Student: The target is the quinol monooxygenase YgiN from Sphingobacteriaceae: MKIYLTALVKCKAGTTAQMKDFLDKLVAASRQEEACLQYELYQSTTDETQFIFHETWASQEGLDQHVKQEHFQLFSQQIADIIDGPLGIYKTDRVH

The starting design is a 94-residue minibinder: SSSALFSSLFARLSGDPDPRANYRRLLDFEAASREFFLKRMALLRRQLREARSSREERRRIRREMRRLTRFYRRLVEAFEIDKAELIREIEAQQ

Co-folded model of the target and the binder:
């Protein structure tokens, strides 16, 4: 069963360029995972510190493997000092 | 406060209605996180040995090792919080 995920990542003021560099590397590595069907990164046009992912994973097992990957673990370490609040994670069903 | 990044992250990524399955998944994540920490620390220790002729490079590497250790300690704390919550959910089903 496919997993449709929206993730919200907000960084502290003044760290937007650094966060974007880390996010770009995460996107590049995540798209190479076999289970990754969609991995798109967006930045708010009204709040530069707010980033949004729209992701599609082939299965829960695929998502479980993603968060165990070295590139995900590295990303988590890299953003620890610049993230503003917890990640917003929303697993959804496709309605239309 | 430093655990805010990971607060309930694994619970939200896990969607199983059975808290025992979520607990097993959390243990898998914990093991992967520990493996990452050990591998990266080993790499940093090797780099420190190779940087014997540069005091500035050794200071940079030691700073990174301290940062990695602080991050991992916070991650372990977040895992313990999530484990306690899942244990309560398991006990509530019985």

How does it sit on the target?

Tutor: The structures and all effects on binding are computed rather than measured, each outcome reflecting how a prediction model judges the interface.

Three binder helices meet the target. On helix 1, L5, L9 and L13 cover a hydrophobic patch formed by the target's L87, I89, L63 and its own L5. On helix 2, R25 makes a salt bridge with target D64, S33 hydrogen-bonds to target Q73, and F36 lies across target E70, Q73 and L74. Helix 3 rests L68 and F71 against the target helix around Q77, while its R67 pairs with target D81.

Student: What happens with F29Y in binder helix 2 and F71Y in helix 3?

Tutor: This mutant is more likely to bind, by the model, and becomes the incumbent, the design that further mutations build on. Each ring gains a hydroxyl. Y29 stays against target V67 and adds a hydrogen bond to D64, while Y71 keeps the old contacts with target S76, Q77 and A80. Elsewhere, binder E64 and R67 lose their hydrogen bonds to target Q77. Adding a polar contact while preserving ring packing may help, but neither tyrosine can be credited separately.

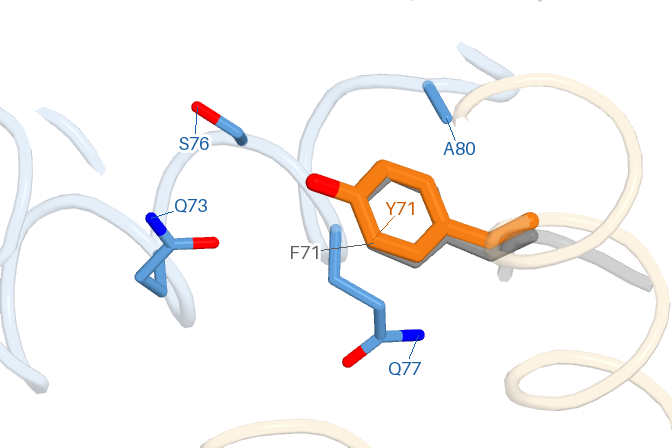
F71Y is shown with the old side chain gray, the new one orange, and target Q73, S76, Q77 and A80 blue. Dashes in these pictures mark polar contacts in a single prediction; the description keeps to bonds found in a majority of the models.

Student: How about F6Y in helix 1 with R25V in helix 2?

Tutor: That pair ranks far worse. F6 only grazes target S76, and the tyrosine finds no lasting partner. R25 lies against target Q60 and pairs with D64, whereas the short, neutral valine reaches neither. Binder L9 also loses target L87 and I89. The missing salt bridge is a plausible cause, though the two mutations come together.

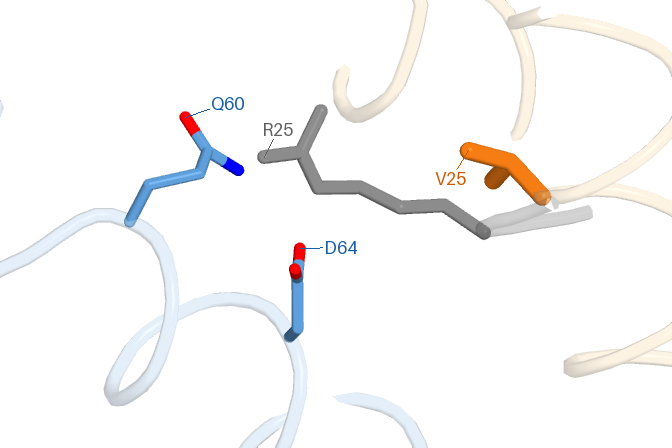
R25V is shown with target Q60 and D64.

Student: What does A4S do in helix 1?

Tutor: The ranking stays about the same, so the incumbent stands. Alanine and serine both just brush target P86, suggesting that a hydroxyl has little to do at this edge. A salt bridge appears between binder R74 and target D81, without evident benefit.

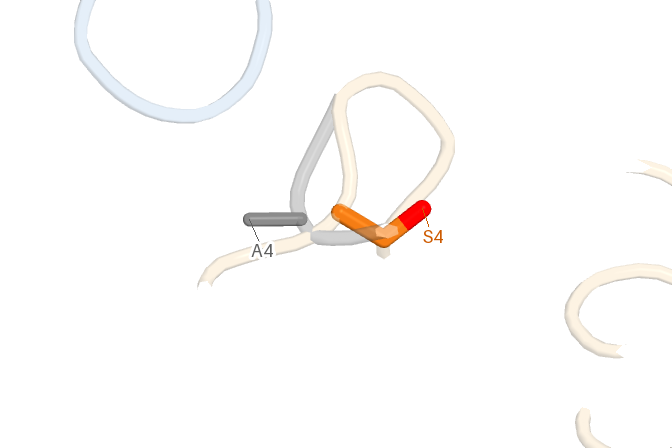
A4S is shown, with no target residue near enough to draw.

Student: And L13D in helix 1, combined with R25L?

Tutor: The calculation strongly disfavors it. L13 nestles among target L63, V67 and I89, with backbone hydrogen bonds to Q60 and K91; aspartate retains only a faint touch on K91. Leucine at binder position 25 touches target D64 but cannot pair with its charge. The pose shifts, and binder Y29 loses its hydrogen bond to that aspartate. Placing a charge at a greasy patch and removing a salt bridge could both contribute.

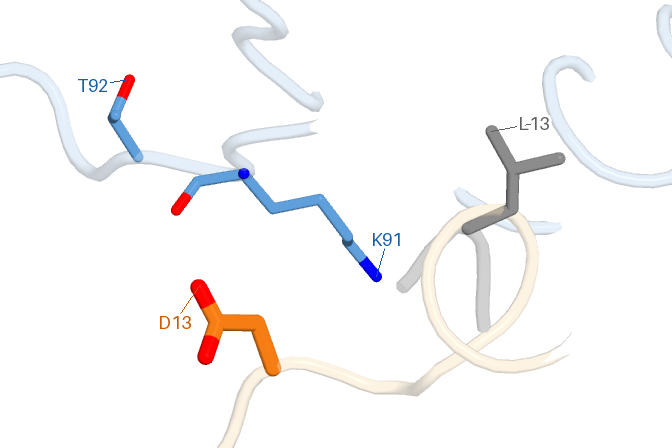
L13D is shown with target K91 and T92, the old binder laid onto the new pose.

Student: What about R25Y alone?

Tutor: By the model, it is far less likely to bind. Tyrosine still reaches target D64 and hydrogen-bonds to it, but the salt bridge is gone, as are the contacts of binder L13 with target V67 and binder S14 with target K91. Since valine, leucine and tyrosine all lack a positive charge, this single mutation supports the inference that the charge pair matters.

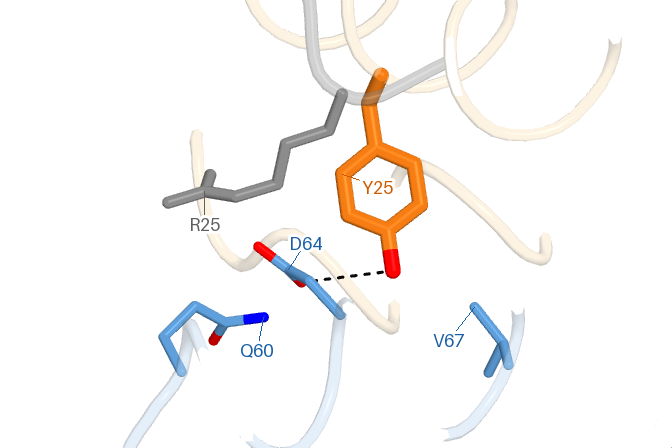
R25Y is shown beside target Q60, D64 and V67.

Student: How does R74N in helix 3 fare?

Tutor: It ranks about level with the incumbent and is not kept. The arginine only skims target D81, and the shorter asparagine has no consistent contact. Among other rearrangements, binder Y29 loses its hydrogen bond to target D64, which suggests that this bond is dispensable.

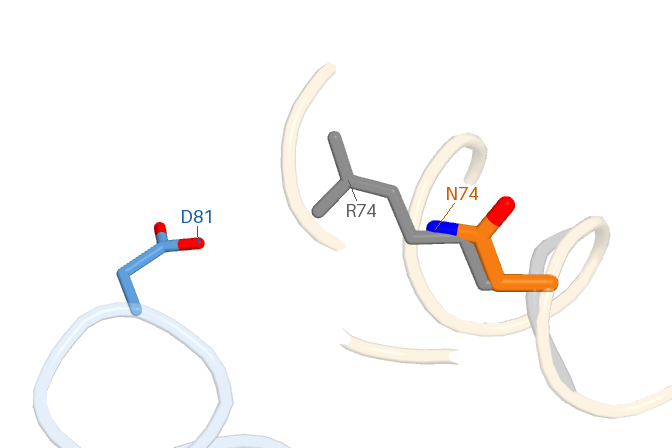
R74N is shown with target D81.

Student: What comes of R12F in helix 1?

Tutor: It is favored by the calculation and joins the two tyrosines in a new incumbent. R12 lies against target I89 and hydrogen-bonds to the backbone of L87. Phenylalanine instead settles among the target's L5, L63, V67, F72 and I89, where strands meet helices. It also takes over the backbone hydrogen bonds to target Q60 and K91 from binder L13.

The neighbors adjust: binder L13 leaves target L63, binder A4 and S8 meet target P86, and S8 now bonds to the backbone of target L87. The likely explanation is that a large nonpolar ring suits this hydrophobic pocket, while the serine replaces the arginine's polar contact.

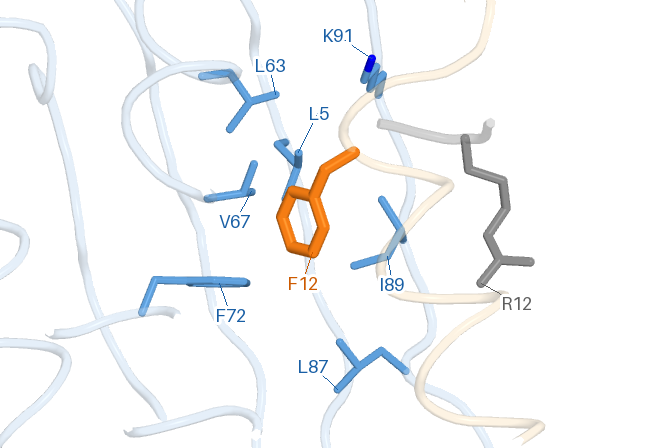
R12F is shown with target L5, L63, V67, F72, L87, I89 and K91, the old binder laid onto the new pose.

Student: From there, what about F12Q with A31E in helix 2?

Tutor: This mutant ranks worse. Glutamine touches target I89 and hydrogen-bonds to its backbone, but gives up the rest of the pocket, and binder L13 returns to target L63. Binder position 31 makes no sustained contact as either alanine or glutamate, so losing the ring is the likelier cause.

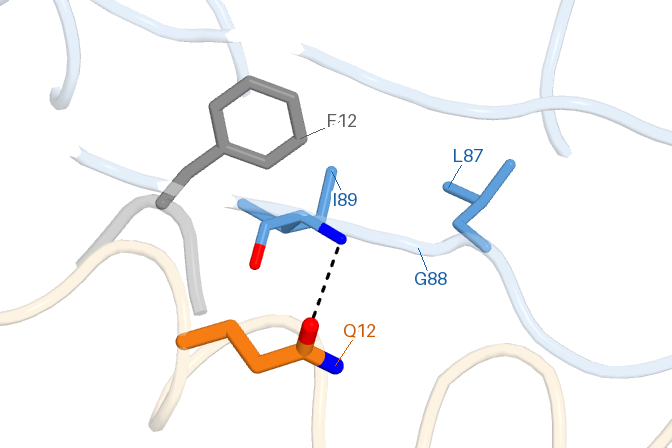
F12Q is shown with target L87, G88 and I89, the old binder laid onto the new pose.

Student: And S2N, near the start of helix 1?

Tutor: The model sees little difference, and the incumbent stays. Serine lightly touches target A80; asparagine brushes both A80 and D81. Such marginal contacts seem indifferent to which small polar residue supplies them.

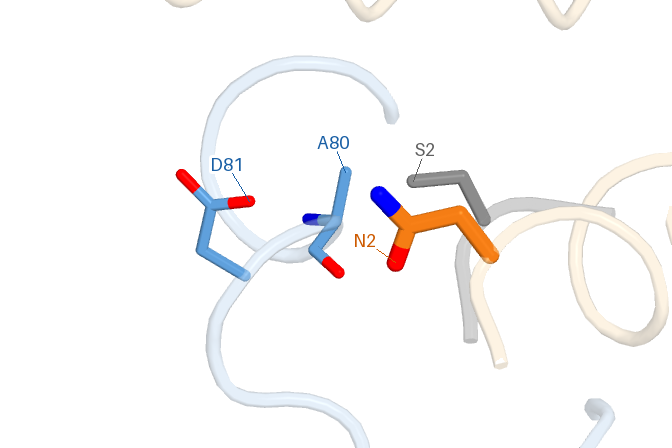
S2N is shown near target A80 and D81.

Student: What does S33V do in helix 2?

Tutor: It makes the design less likely to bind, by the model. The serine hydrogen-bonds to target Q73, while valine, with no hydroxyl, makes only glancing contact. Other contacts hold, so the penalty probably comes from trading that bond for a branched, nonpolar group beside a polar amide.

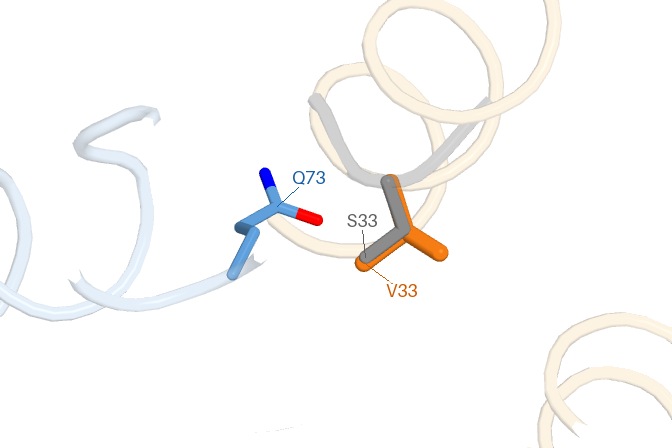
S33V is shown with target Q73.

Student: How about A4G with S14A, in the loop after helix 1?

Tutor: The ranking is essentially unchanged, and neither is carried forward. Glycine gives up most of alanine's contact with target P86, apparently at little cost. Binder position 14 keeps its hydrogen bond to target K91, which makes sense because a backbone bond needs no serine hydroxyl.

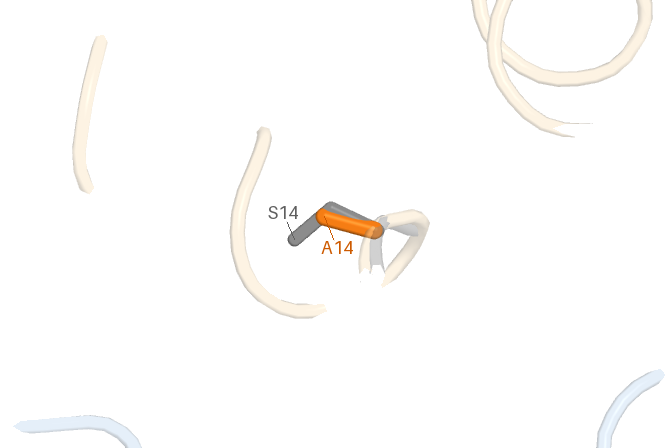
S14A is shown, with no target residue close enough to draw.

Student: What about L68F in helix 3?

Tutor: The calculation has no clear preference, so leucine stays. Both side chains rest against target Q77, and the mutant adds a contact between binder L9 and target S76. There seems to be room for a ring here, but it finds no new partner.

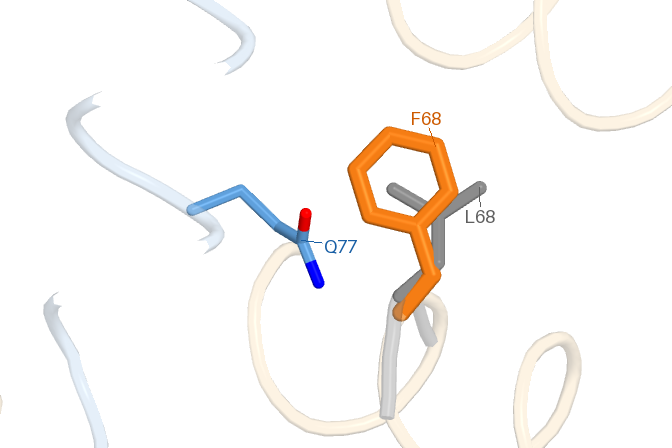
L68F is shown beside target Q77.

Student: And D28S in helix 2 with R67K in helix 3?

Tutor: They rank about even with the incumbent, which remains. D28's salt bridge with target K68 becomes a hydrogen bond from serine. R67's salt bridge with target D81 gives way to a lysine that merely skims Q77 and D81. These charge pairs appear more expendable than the one made by binder R25.

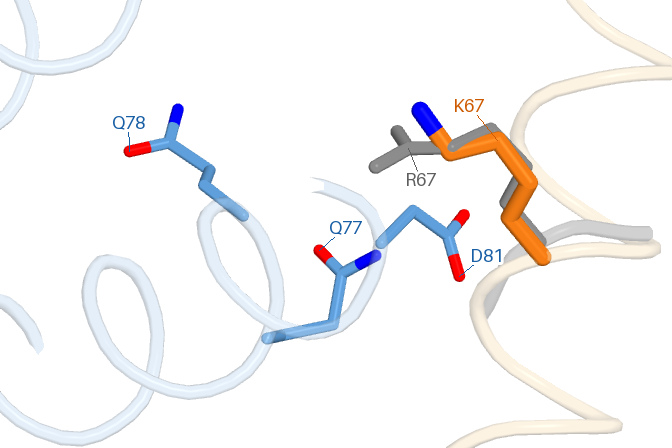
R67K is shown with target Q77, Q78 and D81.

Student: How does A32T in helix 2 fare with E64Q in helix 3?

Tutor: The pair is disfavored by the calculation. Threonine sits against target K68 just as alanine does, and binder position 64 loses only a slight touch on target Q77. The contacts do not explain the drop. Threonine is bulkier and, being branched near the backbone, less suited to a helix, but that is only a possible reason.

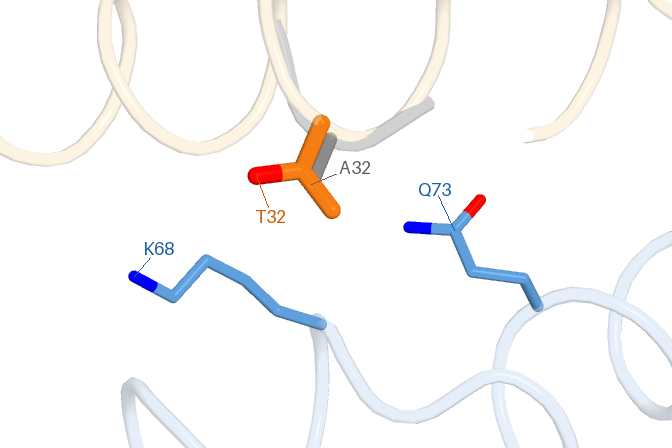
A32T is shown with target K68 and Q73.

Student: What if A32T comes with S33V?

Tutor: That mutant ranks far worse than the incumbent. T32 keeps the contact with target K68, while V33 again loses the bond to target Q73. Binder Y29 picks up a bond to that glutamine, but binder Y71 loses one that it makes to target S76 in the incumbent. The drop exceeds that of S33V alone, suggesting that threonine adds a cost, perhaps because adjacent branched residues fit this helix poorly.

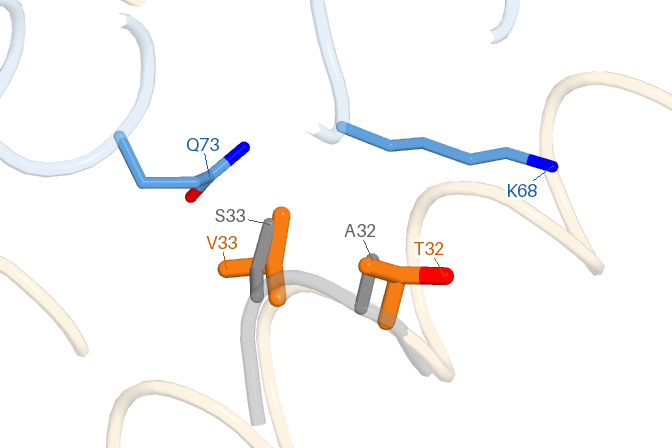
A32T and S33V are shown with target K68 and Q73.

Student: What happens with F12D?

Tutor: The model rates it less likely to bind. Of the ring's pocket contacts, aspartate keeps only target I89. Binder S8 loses its bond to the backbone of target L87, while binder L9 and L13 take up contacts with target I89 and L5, respectively. Like arginine and glutamine, aspartate is presumably too polar to occupy the pocket.

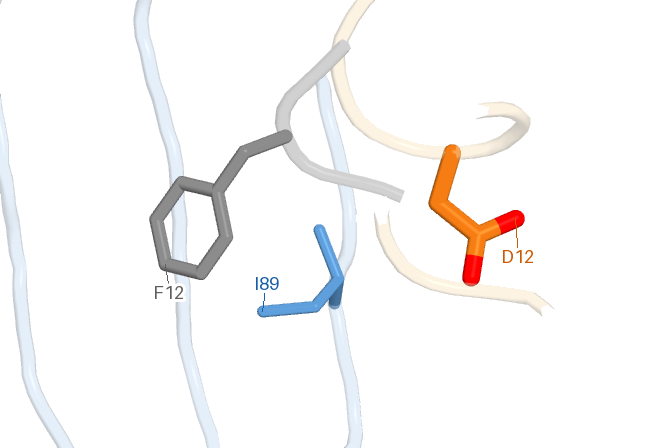
F12D is shown with target I89, the old binder laid onto the new pose.

Student: And P17N, in the loop before helix 2, together with A32T?

Tutor: The calculation heavily disfavors them. Neither proline nor asparagine holds a target contact, and T32 still meets target K68. Binder L13 loses target D64, and binder Y71 loses its bond to target S76. Removing proline may loosen the loop and compound a cost from threonine, although the contacts at the mutated positions do not account for so large a fall.

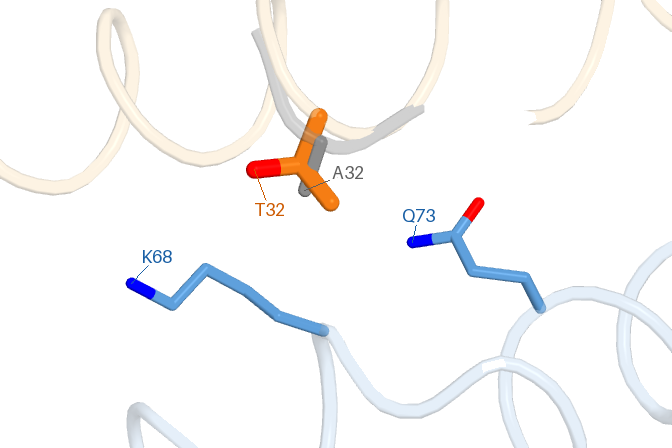
A32T is shown beside target K68 and Q73.

Student: What about S2N with A32T?

Tutor: It ranks worse, so the incumbent holds. Binder position 2 still grazes target A80, position 32 still rests on target K68, and binder E64 gains a hydrogen bond to target Q77. Because S2N alone makes little difference, the comparison points to A32T, though no lost contact explains why.

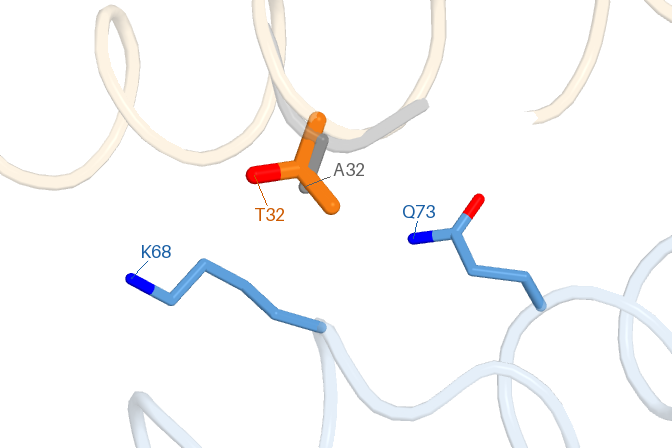
A32T is shown near target K68 and Q73.

Student: Which design comes out best overall?

Tutor: The one carrying R12F, F29Y and F71Y. It ranks far better than the start, and its interface is predicted with confidence. Its sequence is: SSSALFSSLFAFLSGDPDPRANYRRLLDYEAASREFFLKRMALLRRQLREARSSREERRRIRREMRRLTRYYRRLVEAFEIDKAELIREIEAQQ

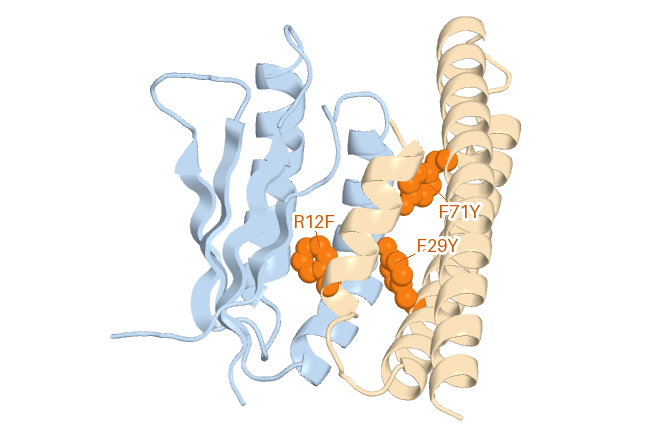
The final complex is shown with the target pale blue, the binder pale orange, and side chains that differ from the start as orange spheres.

Student: So what does this target want from a binder?

Tutor: The predictions favor a large hydrophobic side chain, here phenylalanine, at binder position 12, in the pocket of target L5, L63, V67, F72 and I89. On helix 2, they favor arginine at 25 to pair with target D64, a small alanine at 32 against target K68, and serine at 33 to hydrogen-bond with target Q73. Tyrosines at binder positions 29 and 71 are favored as a pair, lying against target V67 and the stretch from S76 to A80. Binder L13 and P17 look worth keeping, though neither is mutated alone.

Binder positions 2, 4, 14, 28, 67, 68 and 74 tolerate the substitutions tried. What the predictions advise against is a polar or charged residue at 12, a neutral replacement at 25, and threonine at 32 or valine at 33, where small side chains appear to suit the target's helical face.